Nanobody variants against Vibrio scophthalmi RfaH

The starting design is a 118-residue nanobody with no reliably modeled position on its target, the transcriptional activator RfaH from Vibrio scophthalmi. All structures and effects on binding described here are computed, and none has been tested experimentally.

Target sequence, possibly a single domain: MDEIYSASSDCKRWFLVRCKSKQEQRASLNFSNQMITSYYPTIGVLKTSRGKTTLKQEALFPGYLFVHLDISSNYASKVNNTFGVYGFVNFAGKPQMVIA

Starting nanobody: QVQLQESGGGLVQAGGSLRLSCAASAANFDRLATGWYRQAPGKERAAAAAAFGDGFTFAADSVKGRFTISRDNAKNTVYLQMNSLKPEDTAVYYCAALDVSRTGLIYWGQGTQVTVSS

Numbering runs sequentially along each chain, without an antibody numbering scheme. Every replacement is in the nanobody, and each variant is built on the running best and compared with it.

Ser101Thr, in CDR3, is expected to enhance affinity. The nanobody now settles into a defined position, with Thr101 grazing target Trp14 and Ile99. Such light contact hardly explains the gain, though the branched threonine may steady the loop. This variant becomes the running best.

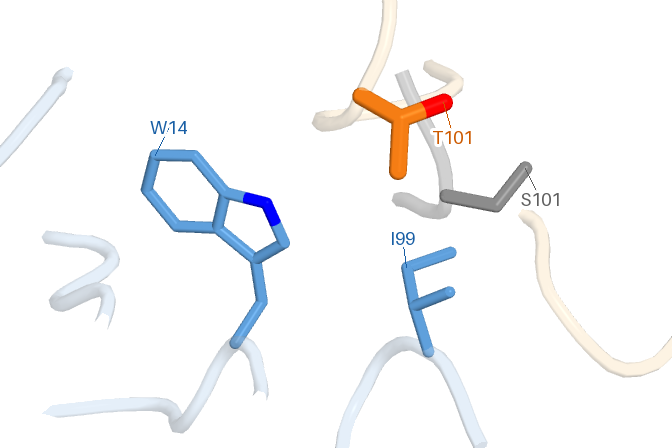
Ser101Thr near target Trp14 and Ile99, with the old side chain gray, the new one orange and target residues blue. Throughout, dashed lines are the polar contacts of just the one model drawn; the discussion ignores those that don't recur across predictions.

Arg31Ile in CDR1 with Leu98Gln in CDR3 gives lower predicted affinity. Arg31 rested against target Ile99, and Leu98 against target Tyr39, Pro41, Phe61 and Phe66, but the variant cannot be placed reliably. A polar amide plausibly suits that largely aromatic patch less well than leucine, although either replacement could be responsible.

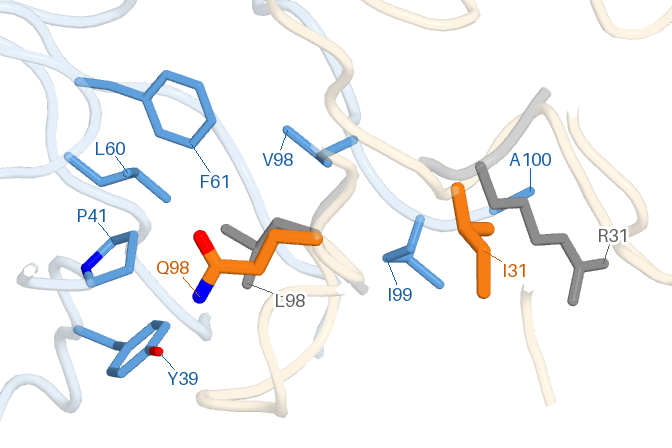
Leu98Gln and Arg31Ile overlaid on the earlier pose, with target Tyr39, Pro41, Phe61 and Ile99.

Phe58Tyr in CDR2 with Thr103Leu in CDR3 makes a better predicted binder. Thr103 packed only on target Tyr39, whereas Leu103 also reaches target Trp14 and Phe66 and forms a backbone-to-backbone hydrogen bond with target Ile99. Position 58 moves from target Tyr64 to Ser21 and Pro62. Nanobody Glu44 and Phe56 also pick up target Leu46 and Arg18, respectively. Leucine seems well matched to its aromatic neighbors, but the credit cannot be divided, and both replacements are carried forward.

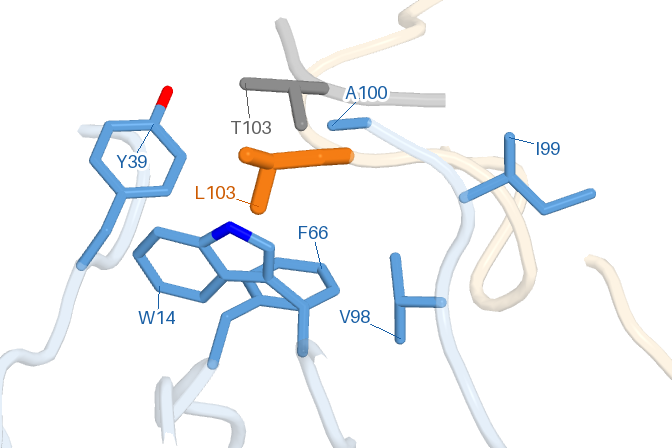
Thr103Leu among target Trp14, Tyr39, Phe66 and Ile99.

With Asp54Lys in CDR2 and Arg102Gln in CDR3, predicted affinity is much lower. Asp54 formed a salt bridge with target Arg18, while Arg102 only brushed target Val98 and Ile99. The variant has no dependable pose. Putting a positive charge beside the target's arginine is the likelier cause, though it is not tested alone.

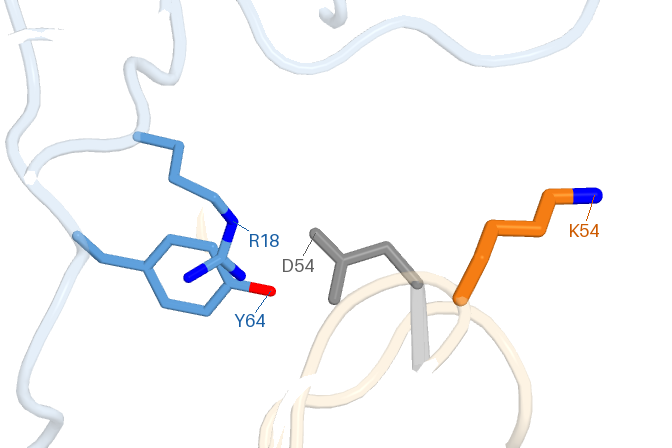
Asp54Lys overlaid on the earlier pose, with target Arg18 and Tyr64.

Ala33Thr, in CDR1, is expected to reduce affinity. The alanine methyl sat against target Phe61 and Tyr64, and with threonine the model no longer finds a convincing placement. A hydroxyl or an early branch may be awkward against these rings.

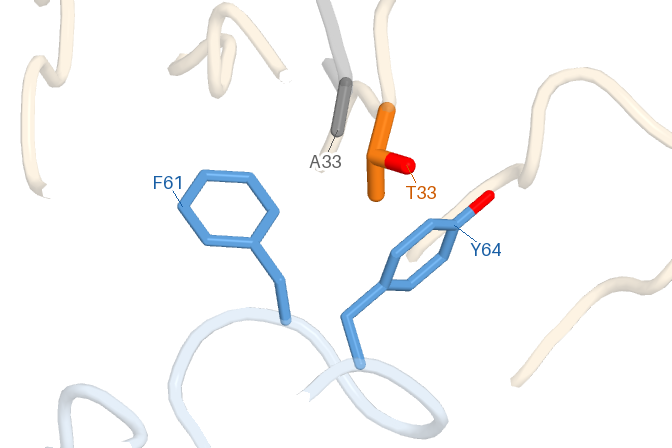
Ala33Thr beside target Phe61 and Tyr64.

Ala33Ser yields a poorer predicted binder. Serine touches target Phe61 and Tyr64 just as alanine does, so the contacts do not explain the loss. Taken with threonine, it suggests a cost for burying a hydroxyl here.

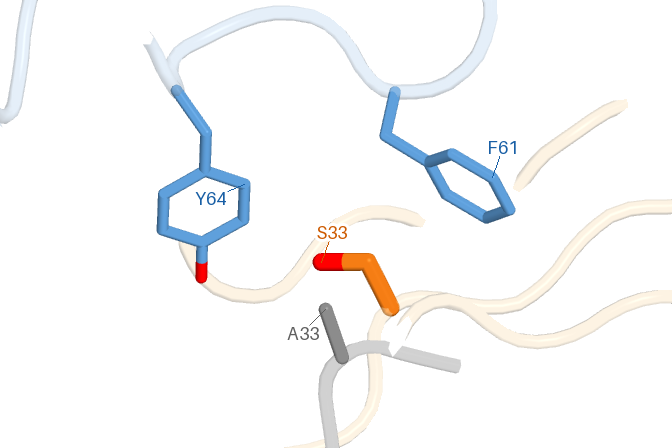
Ala33Ser beside target Phe61 and Tyr64.

Ala33Met with Thr101Val leaves predicted affinity about the same. Met33 keeps target Phe61 and Tyr64 and extends to Leu16 and Phe66. Val101 only skims target residues Gln96 to Ile99, and the backbone hydrogen bonds from nanobody positions 101 and 103 to target Ile99 disappear. Nanobody Phe52 trades target Phe61 for Leu16 and Val89, and nanobody Val100 gains target Gln96. Extra packing may offset the lost bonds, and position 33 appears to have room for a flexible nonpolar chain. Neither replacement is kept.

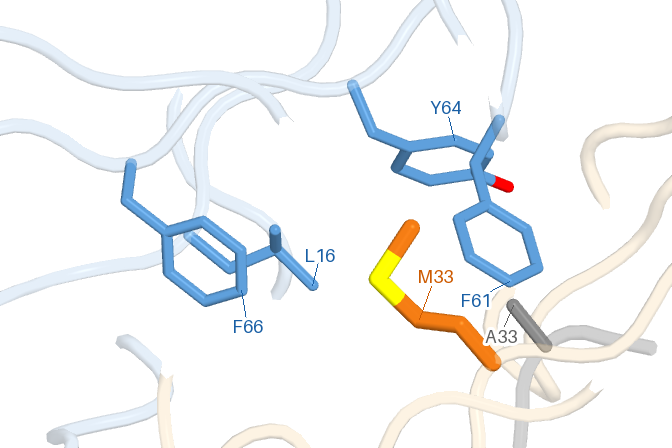
Ala33Met with target Leu16, Phe61, Tyr64 and Phe66.

Leu98Arg is expected to reduce affinity sharply. Leucine lay against target Phe61 and Phe66, and the arginine variant has no trustworthy pose. A long, charged side chain is probably hard to accommodate on this nonpolar surface.

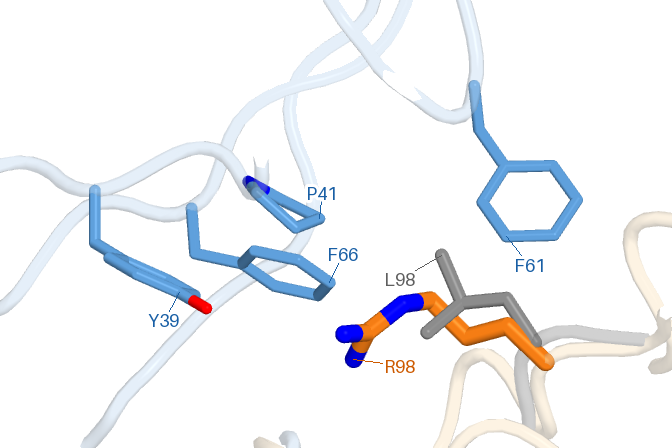
Leu98Arg with target Tyr39, Pro41, Phe61 and Phe66.

Predicted affinity is lower when Ala97Ile and Arg102Leu are combined in CDR3. Ala97 made only glancing contact with target Phe61, as did Arg102 with target Val98 and Ile99, yet the variant's placement becomes uncertain. Those contacts say little about why, and an effect on loop shape is one possibility.

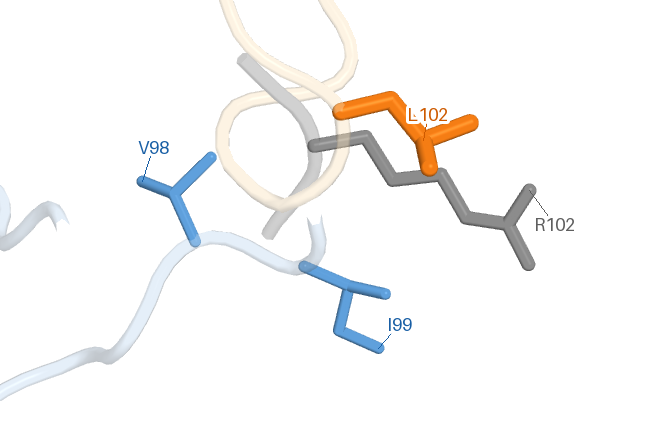
Arg102Leu near target Val98 and Ile99.

Gly53Pro, in CDR2, produces a much better predicted binder. Glycine scarcely reached target Tyr64, while the proline ring packs on both Tyr64 and Phe91 of the target. Other packing appears too: nanobody Tyr37 on target Phe61, nanobody Asp54 on target Tyr64, and nanobody Phe56 on target Tyr86. Proline adds nonpolar surface and restricts the backbone, which may hold the loop in a shape that fits. This variant is the new running best.

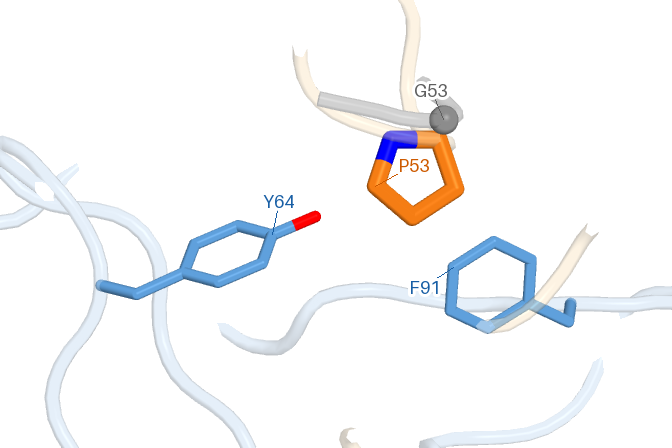
Gly53Pro with target Tyr64 and Phe91.

Arg31Ile with Leu98Asp gives far lower predicted affinity. Arg31 packed on target Phe91 and hydrogen-bonded to target Gln96, whereas isoleucine only grazes Phe91. Asp98 retains target Phe61 but loses Phe66. In CDR2, Pro53 and Asp54 stop packing on target Tyr64, and Phe56 leaves target Tyr86. A carboxylate against aromatic rings is likely costly, but the lost arginine may contribute as well.

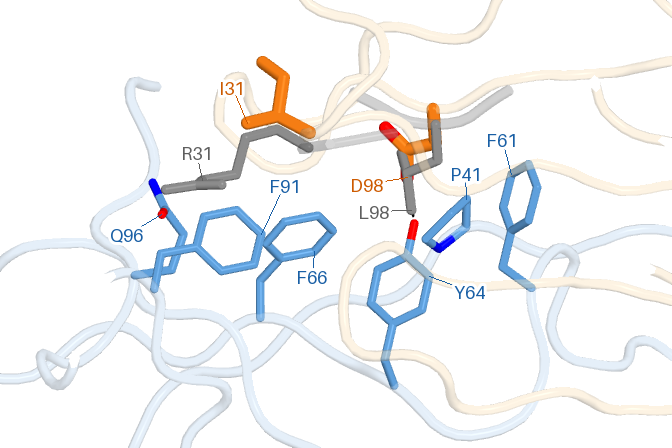
Leu98Asp and Arg31Ile with target Phe61, Phe66, Phe91 and Gln96.

Leu98Asn alone makes a much poorer predicted binder. Asparagine holds target Phe61 but not Phe66. Nanobody Thr101 gains packing on target Gln96, but nanobody Arg31 loses its hydrogen bond to that residue, and nanobody Ala33 and Tyr37 come away from target Tyr64 and Phe61, respectively. Because asparagine is neutral and close to leucine in size, the result suggests that nonpolar character matters here.

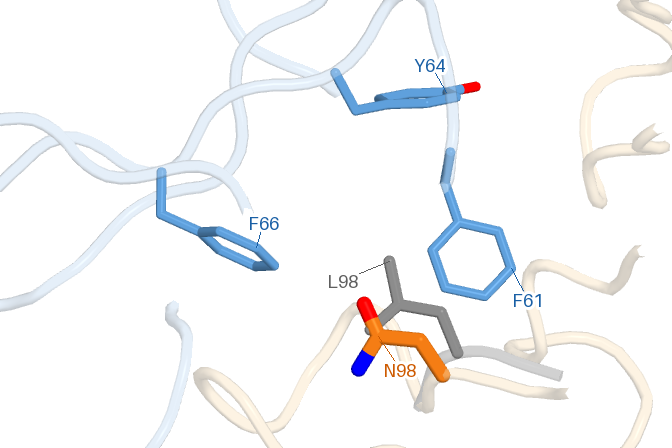
Leu98Asn with target Phe61, Tyr64 and Phe66.

Asp30Leu in CDR1 with Gly104Leu in CDR3 is expected to reduce affinity greatly. Asp30 just touched target Phe91, and Leu30 has no lasting partner. Leu104 packs on target Tyr39, which glycine only brushed, but nanobody Tyr37 loses target Phe61 and nanobody Val100 loses target Gln96. The added bulk may displace CDR3, though the effects of the replacements cannot be separated.

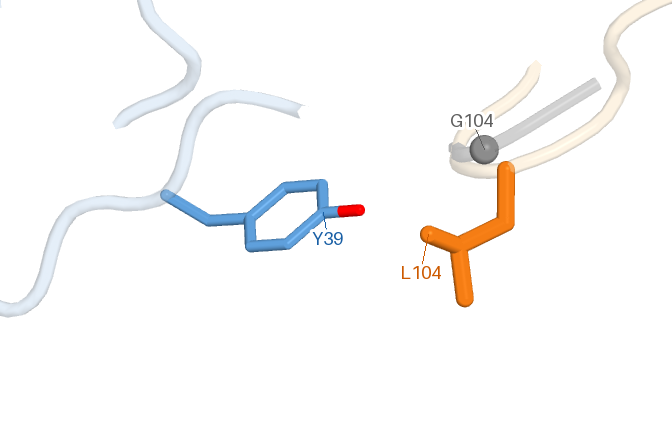
Gly104Leu beside target Tyr39.

For Gly104Ser by itself, predicted affinity is lower. Serine improves on glycine's faint contact, both packing on target Tyr39 and hydrogen-bonding to it, but nanobody Val100 again loses target Gln96. The loop may depend on glycine's backbone freedom more than it benefits from a new local contact.

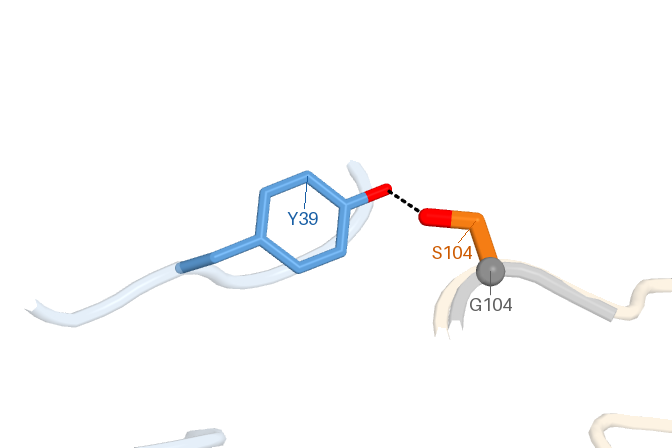
Gly104Ser beside target Tyr39.

Ala33Phe with Leu98Pro is a far poorer predicted binder. Each new side chain keeps target Phe61, but position 33 loses target Tyr64 and position 98 loses target Phe66. Nanobody Phe56 gains target Tyr64, while nanobody Tyr37, Phe52 and Pro53 lose target Phe61, Pro62 and Tyr64, respectively. A rigid ring may be too bulky at position 33, or proline may distort CDR3.

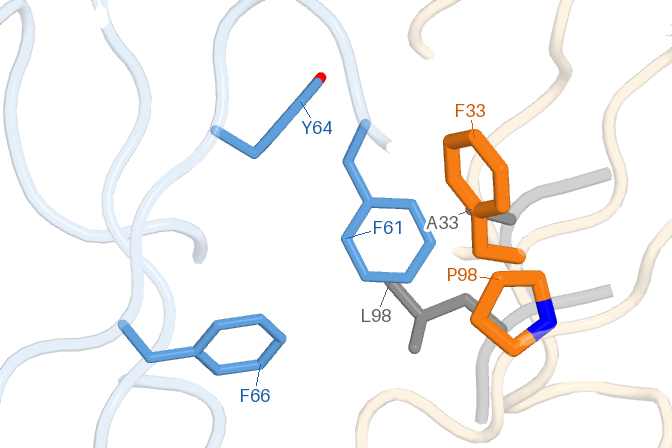
Leu98Pro and Ala33Phe with target Phe61, Tyr64 and Phe66.

Asp54Glu leaves predicted affinity essentially unchanged. Glutamate preserves aspartate's salt bridge with target Arg18, its hydrogen bond to target Tyr64, and its packing on target Tyr64 and Val89. Nanobody Ile106 gains target Phe61 as nanobody Pro53 loses target Tyr64. The site appears to accept either length of acid, and Asp54 stays.

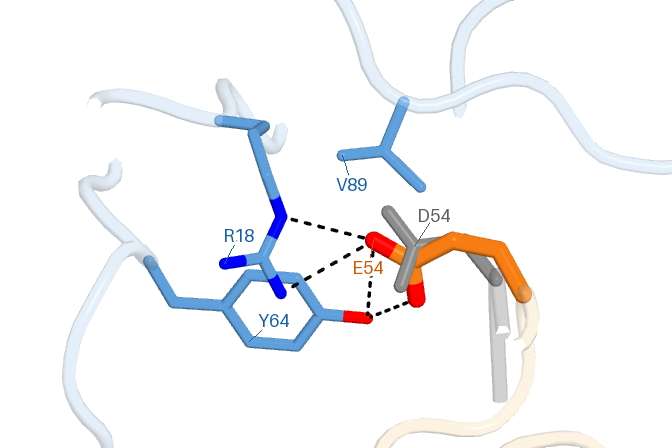
Asp54Glu with target Arg18, Tyr64 and Val89.

Tyr58Arg is expected to reduce affinity substantially. The tyrosine lay against target Ser21 and Pro62, and with arginine no reliable pose emerges. Losing a flat ring against the proline may matter, as may bringing a positive charge near target Lys22.

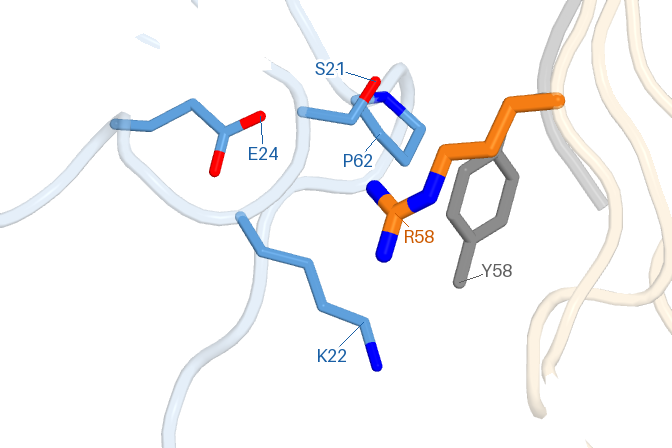
Tyr58Arg overlaid on the earlier pose, with target Ser21, Lys22, Glu24 and Pro62.

The best design overall carries Gly53Pro, Phe58Tyr, Ser101Thr and Thr103Leu. It is a far better predicted binder than the starting nanobody, and its interface is modeled with confidence.

Final nanobody: QVQLQESGGGLVQAGGSLRLSCAASAANFDRLATGWYRQAPGKERAAAAAAFPDGFTYAADSVKGRFTISRDNAKNTVYLQMNSLKPEDTAVYYCAALDVTRLGLIYWGQGTQVTVSS

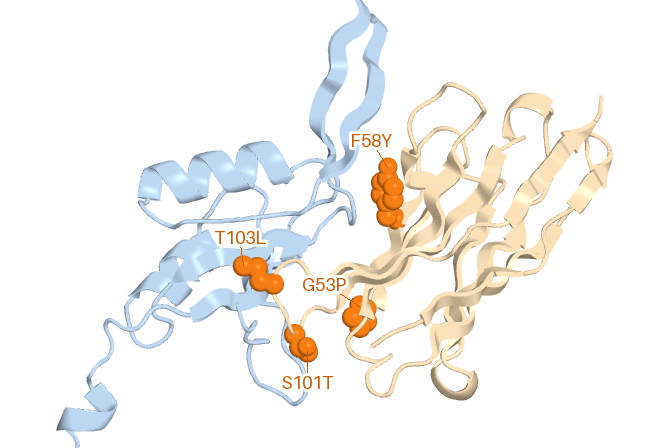
The final complex, with the target pale blue, the nanobody pale orange and side chains that differ from the start as orange spheres.

The predictions favor a binder that covers the target's aromatic surface with well-fitted nonpolar side chains. On the nanobody, that means leucine at 98 against target Phe61 and Phe66, alanine at 33 against target Phe61 and Tyr64, and proline at 53 against target Tyr64 and Phe91. Leucine at 103 against target Trp14, Tyr39 and Phe66 and tyrosine at 58 against target Pro62 are favored as a pair. Nanobody Phe52 and Phe56 add aromatic packing, and framework Tyr37 and Trp108 cover target Leu60, although none of these is varied.

Polar contacts complete the modeled interface: an acid at nanobody position 54 for target Arg18, nanobody Asp61 for target Lys22, nanobody Arg31 for target Gln96, and backbone hydrogen bonds from nanobody Thr101 and Leu103 to target Ile99. The predictions argue against polar or charged residues at nanobody position 98, hydroxyls at 33, arginine at 58 and replacing the glycine at 104. Lysine at 54 and phenylalanine at 33 also look unfavorable, though each appears only alongside another replacement.